The target is a bacterial protein containing a polymerase beta nucleotidyltransferase domain. Its binding site consists mostly of strands, where hydrophobic side chains lie among polar and charged ones.

Target sequence: MKRILKKIAKELSKIEDVKSIILYGGLARGEFTSRSDLDLFILTTEDKTQKEIHDKVIELESEIGRNIQPTIRTIVELQKTDTGLLQNIFQEGKILYLREPSDIPSAILLQQKPYLIYSFQISSLPQKDKVRFNRQLYEQTRKGYKYKGLLQEIGGQKLSAGCVMIPYEQKEKIEKFFKKFKVKFEQLKVWK

Starting minibinder, 64 residues: MRPRPPYSDPEAIAMVAQVRRRLGENEVEPLAVYELENGSFIVDALVTFPSGRREWLYFEAEPQ

In silico complex, binder last:
Amino acid sequence: MKRILKKIAKELSKIEDVKSIILYGGLARGEFTSRSDLDLFILTTEDKTQKEIHDKVIELESEIGRNIQPTIRTIVELQKTDTGLLQNIFQEGKILYLREPSDIPSAILLQQKPYLIYSFQISSLPQKDKVRFNRQLYEQTRKGYKYKGLLQEIGGQKLSAGCVMIPYEQKEKIEKFFKKFKVKFEQLKVWK
Amino acid sequence: MRPRPPYSDPEAIAMVAQVRRRLGENEVEPLAVYELENGSFIVDALVTFPSGRREWLYFEAEPQ
Repeated sequence: MKRILKKIAKELSKIEDVKSIILYGGLARGEFTSRSDLDLFILTTEDKTQKEIHDKVIELESEIGRNIQPTIRTIVELQKTDTGLLQNIFQEGKILYLREPSDIPSAILLQQKPYLIYSFQISSLPQKDKVRFNRQLYEQTRKGYKYKGLLQEIGGQKLSAGCVMIPYEQKEKIEKFFKKFKVKFEQLKVWK
Repeated sequence: MRPRPPYSDPEAIAMVAQVRRRLGENEVEPLAVYELENGSFIVDALVTFPSGRREWLYFEAEPQ
């Protein structure tokens, strides 16, 4: 598999306008079983490069005996790309080729994991509800025993008062908790 | 990606301010701001928590 990926990256990178090549999908997620298709995200500078890339992909498929599923985007087209696809590429993608260091921020995002930071205030809640909110959200020690809160259960962390960081996939759990207490919040997407 | 100077570019300063509002008492030192093709921004920053612990984080921010 690695020898095939190196060949693909070498041949496609000969096309000057190809700026990066990223493997995504099941193989990139660490599912190291044999799969029939190779999912590639290919970043280019020019629209006209798409035909040249497709022609090279057809040649490569013939040589390696595997299907290649290229998704070809220009730097401008990134903003029009399906958010779900970008999230998969950013979360699980493996970089096969980078032409320029100036593409490093995009490559860094592909190796980072997404989180959400929630900022909220509970000052308007009745004191009884503030106590219940804090007991349910945060770890507590009572009678010498430690009790996990929701935050620890979902792999989140407290950053400061009224500010927590949550793995992106746990969004629904934390928002359901805020709704239960009628707590307003703001969120910010973060990559770590 | 299009770099924007975080201490002198008004739009980059506004993006950093957006991040600071969400981070409350956590200190945010912007190291770089990048404009993405879709019009959103990445704020590359060093964050200091109240404990004194520091983390390198990348924030997605939107123009208002």

The binder's third strand pairs with a target strand through backbone hydrogen bonds to Lys189 and Trp191, while its helix rests against target Ile117, Glu186 and Leu188. All structures and binding changes here are computed predictions, not laboratory observations. Each design is compared with the parent sequence, the best one so far.

Q: What does Glu55His do in the binder's third strand?

A: This design is predicted to bind more weakly. Glu55 forms a salt bridge with target Lys192, which histidine cannot reproduce. The variant has no reliable modelled placement, so its own contacts are unknown.

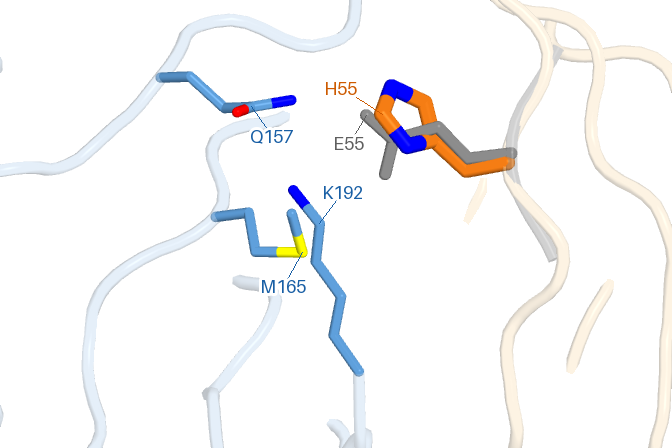
Glu55His, with the old side chain gray, the new one orange, and target Gln157, Met165 and Lys192 blue. Each close-up shows one of several predicted models, with close polar atoms joined by dashes; the discussion ignores those that don't recur across predictions.

Q: How does Leu57Val, further along that strand, fare?

A: Weaker binding is predicted. Leu57 lies against target Val190 and Lys192. The shorter valine may fail to reach them, though the complex is too uncertain to confirm this.

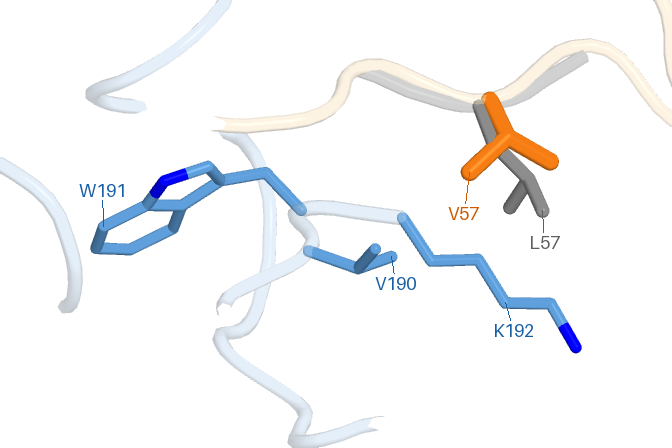
Leu57Val beside target Val190, Trp191 and Lys192.

Q: What about Glu55Ile?

A: Predicted binding is about the same, so the parent sequence stays. Isoleucine trades the salt bridge for packing against target Leu159 and Lys192. The binder shifts, gaining some contacts and losing others, and the new hydrophobic packing may offset the missing charge.

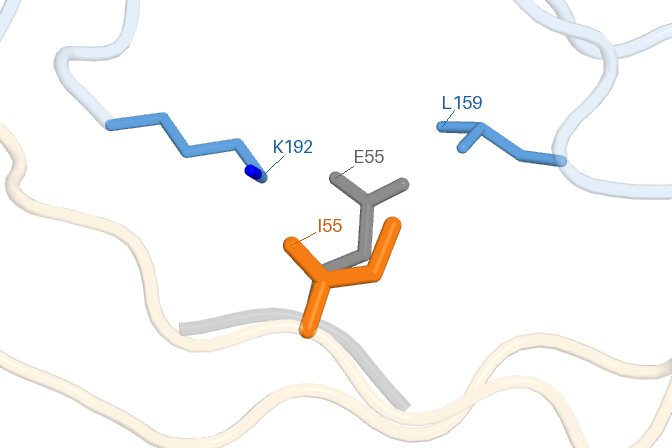
Glu55Ile with target Leu159 and Lys192.

Q: What follows from Glu60Ile, also in the third strand?

A: The design is predicted to bind more weakly. Glu60 holds target Lys189 through a backbone hydrogen bond, packing and a salt bridge. Isoleucine cannot supply the last of these, but no dependable bound arrangement emerges to show whether charge or shape is responsible.

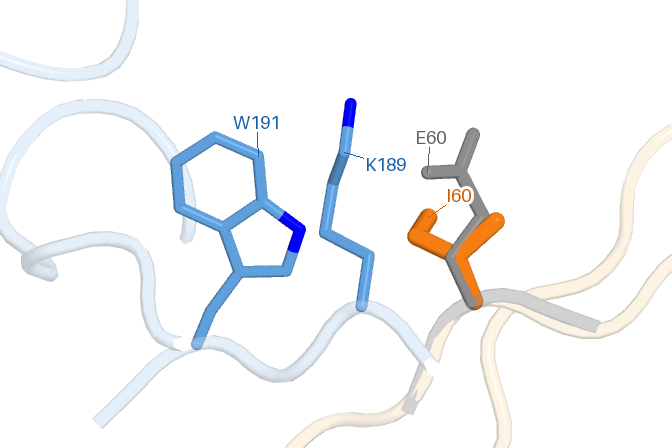
Glu60Ile near target Lys189 and Trp191.

Q: How does the loop change Asn38Asp affect the binder?

A: The prediction is essentially unchanged, and the change is not kept. Asn38 only grazes target Gln79, and aspartate finds no lasting partner, as might be expected at the fringe of an interface.

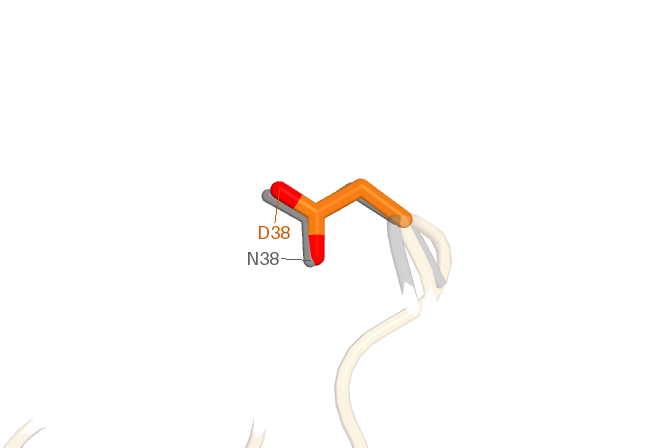
Asn38Asp, with no target residue close enough to draw.

Q: What is the effect of Glu55Gly?

A: It is predicted to bind more weakly, and its position on the target is unresolved. Glycine offers neither glutamate's salt bridge to target Lys192 nor isoleucine's packing. Together with the histidine result, this suggests that position 55 needs either a negative charge or a substantial hydrophobic contact.

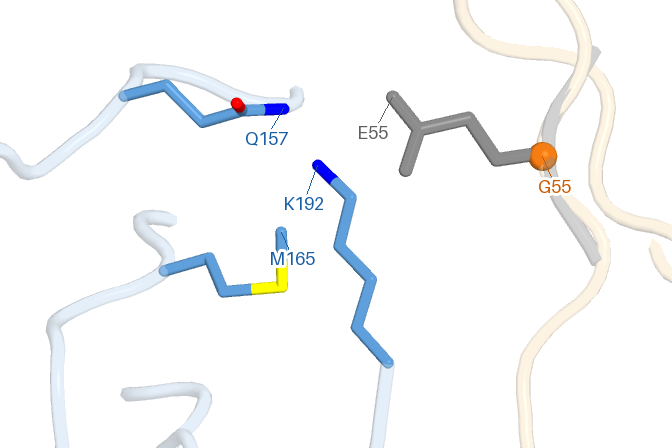
Glu55Gly alongside target Gln157, Met165 and Lys192.

Q: What happens when Asn38Glu comes with Ile42Phe?

A: This design is predicted to bind more weakly. Asn38 is peripheral, whereas Ile42, in the binder's second strand, touches target Leu109, and a bulky ring may fit poorly there. The new complex is uncertain, however, and neither change is tested alone.

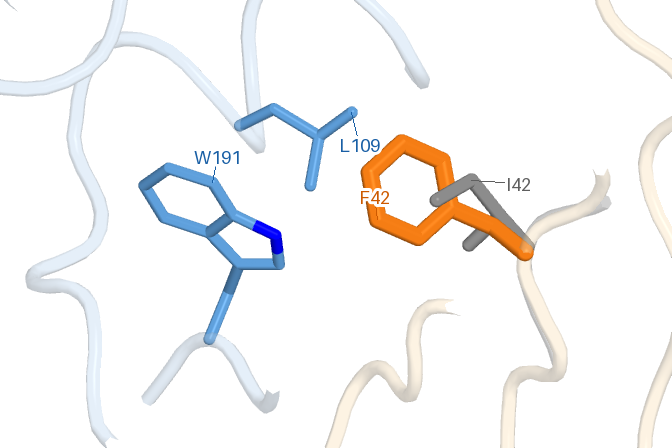
Ile42Phe with target Leu109 and Trp191.

Q: What happens when Arg22Ile comes with Glu60Leu?

A: This design is predicted to bind more tightly and becomes the parent sequence. In the helix, Ile22 gives up arginine's salt bridge to target Glu186 but still sits against that residue and Leu188. Leu60 likewise loses the salt bridge to target Lys189, keeps the backbone bond and packing, and adds contact with Trp191.

The binder shifts, releasing contacts with target Pro105 and Leu109. Hydrophobic packing may outweigh the lost charge pairs, but the credit cannot be divided between the changes.

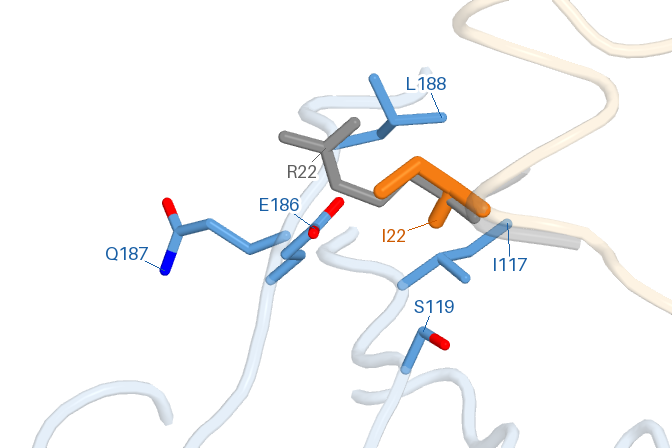
Arg22Ile among target Ile117, Ser119, Glu186, Gln187 and Leu188.

Q: How does Phe49Tyr, in the binder's second strand, fare?

A: Tighter binding is predicted, and Tyr49 is carried forward. Both rings rest on target Leu159. Tyrosine's hydroxyl may suit a partly exposed position, and the binder moves, but no new contact explains the gain.

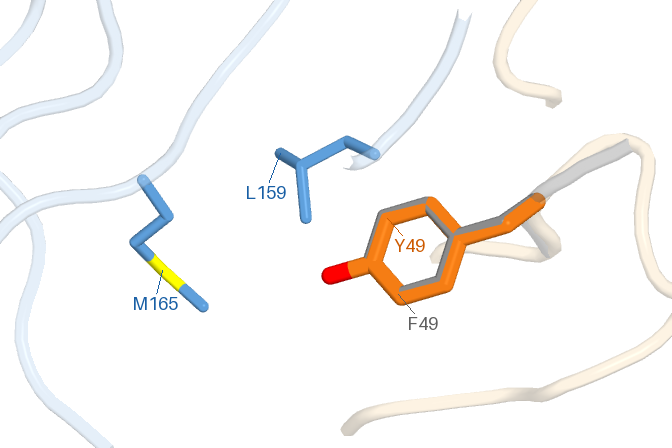
Phe49Tyr beside target Leu159 and Met165.

Q: What do Glu37Gln and Leu60Thr do together?

A: The design is predicted to bind more weakly. Binder loop position 37 has no stable target partner before or after. Thr60 retains the backbone bond to target Lys189 but loses leucine's packing against Lys189 and Trp191. As the binder resettles, its helix gains contacts while its Phe59 leaves target Leu188.

Neither change is isolated, but position 60 seems the likelier cause. Threonine and isoleucine both branch next to the backbone, a shape that may suit this spot poorly.

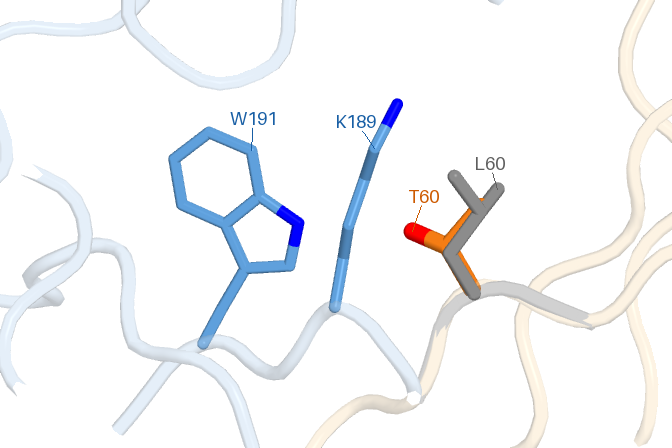
Leu60Thr with target Lys189 and Trp191.

Q: What about Ile22Val in the helix?

A: Predicted binding holds level, and Ile22 stays. The smaller valine loses contact with target Glu186 but keeps Leu188, and in the shifted complex its backbone forms a hydrogen bond to target Ser119. These differences may cancel.

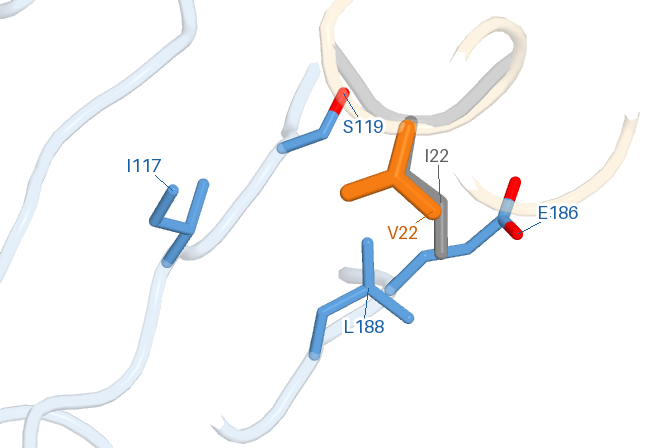
Ile22Val near target Ile117, Ser119, Glu186 and Leu188.

Q: What follows from Arg53Glu in the third strand?

A: The design is predicted to bind about as tightly as the parent sequence, which is retained. Arg53 only brushes target Gln157, Lys158 and Leu159, and glutamate just skims Gln157, which may be why reversing the charge matters little. The binder repositions and picks up contacts with target Lys2, Ile95 and Leu96, without a net predicted benefit.

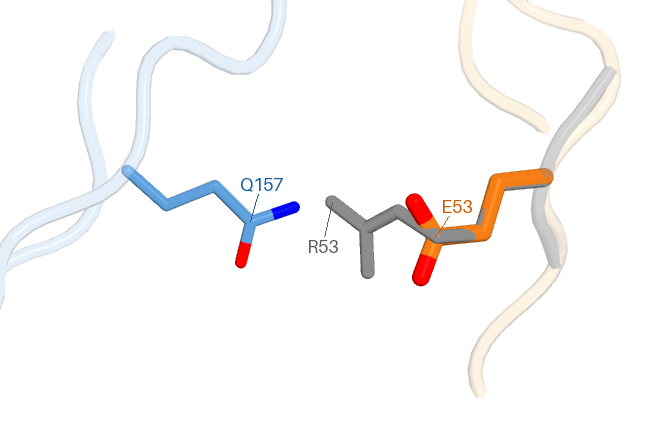
Arg53Glu beside target Gln157.

Q: What does Leu23Phe do in the helix?

A: Weaker binding is predicted. Leu23 touches target Ile117, and phenylalanine reaches Leu159 and Cys163 as well. The binder shifts, its Leu57 gaining target Met165 and its Glu25 losing Ser160. The rigid ring may disturb the neighbouring fit, so more contacts need not mean a better interface.

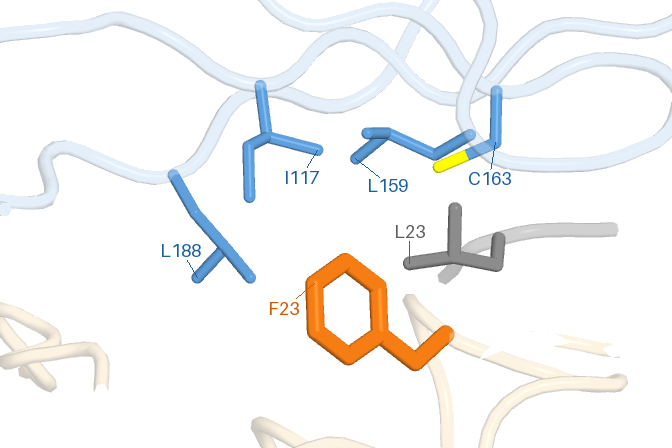
Leu23Phe among target Ile117, Leu159, Cys163 and Leu188.

Q: What happens when Tyr49Phe comes with Tyr58Arg?

A: This design is predicted to bind more weakly. Position 49 still meets target Leu159. In the third strand, Arg58 keeps the backbone bond to target Trp191 but, as the binder moves, exchanges tyrosine's packing against Ile108 and Gln112 for Leu110 and Trp191. Because Tyr49Phe undoes an earlier gain, arginine's own effect is unclear.

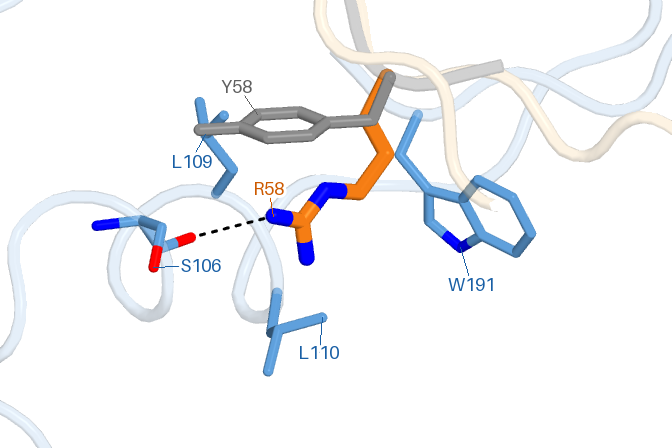
Tyr58Arg with target Ser106, Leu109, Leu110 and Trp191.

Q: How does Asn26His, in the loop after the helix, fare?

A: It is predicted to bind more weakly. Histidine preserves asparagine's hydrogen bond to target Ser160 and adds contact with Cys163. In the shifted complex, binder Ile42 reaches target Trp191, but binder Glu25 loses its packing against Ser160. The same loss accompanies Leu23Phe, hinting that the seating of this loop matters.

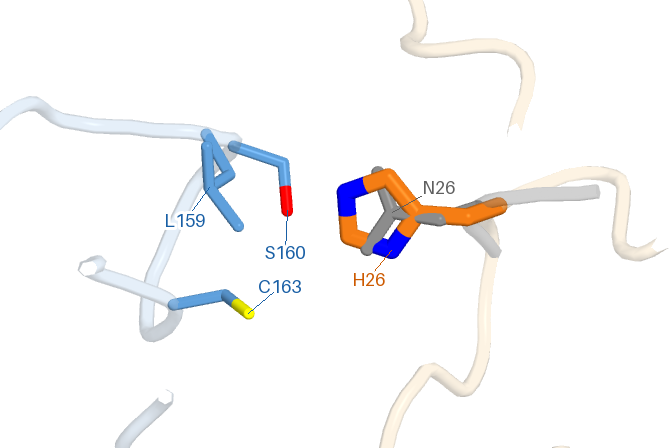
Asn26His near target Leu159, Ser160 and Cys163.

Q: What is the effect of Leu23Met?

A: The design is predicted to bind more tightly, and the change is kept. Methionine maintains leucine's contact with target Ile117 and extends to Leu188. The binder adjusts, and the backbone of its Ile22 gains a hydrogen bond to target Ser119. A flexible, unbranched chain may follow this hydrophobic surface better than either leucine or phenylalanine.

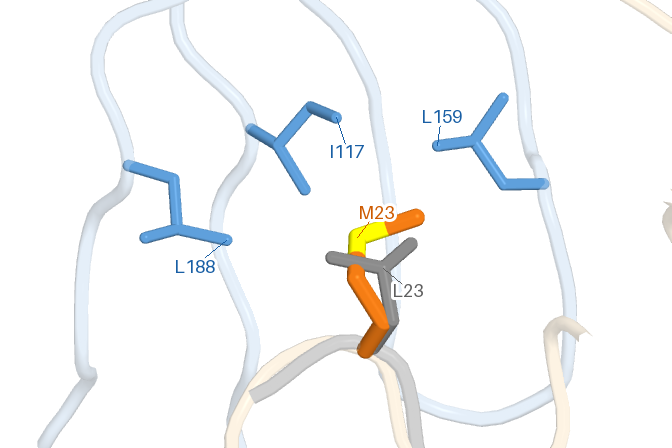
Leu23Met with target Ile117, Leu159 and Leu188.

Q: Which design ranks best overall?

A: The one combining Arg22Ile, Leu23Met, Phe49Tyr and Glu60Leu, which is predicted to bind far more tightly than the start, with a confidently modelled interface.

Final sequence: MRPRPPYSDPEAIAMVAQVRRIMGENEVEPLAVYELENGSFIVDALVTYPSGRREWLYFLAEPQ

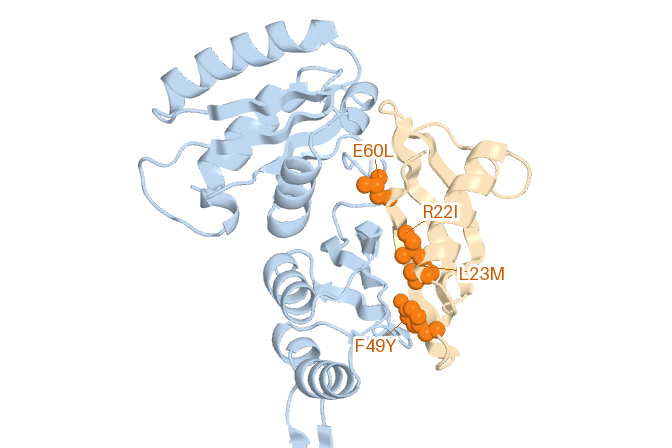
The whole final complex, with the target pale blue, the binder pale orange and the side chains that differ from the start as orange spheres.

Q: What does this target want from a binder?

A: The predictions favor a strand whose positions 58 and 60 make backbone hydrogen bonds to target Trp191 and Lys189, with binder Leu57, Tyr58, Phe59 and Leu60 covering the adjoining surface. Position 55 accepts glutamate, pairing with target Lys192, or hydrophobic isoleucine. In the helix, they favor isoleucine or valine at 22 and methionine at 23, over the patch formed by target Ile117 and Leu188. Tyrosine is preferred at 49, against target Leu159, with binder Glu25 and Asn26 seated at target Ser160.

The predictions argue against histidine or glycine at 55, valine at 57, isoleucine at 60, phenylalanine at 23 and histidine at 26. Phenylalanine at 42, arginine at 58 and threonine at 60 are also suspect, though each is seen only alongside another change.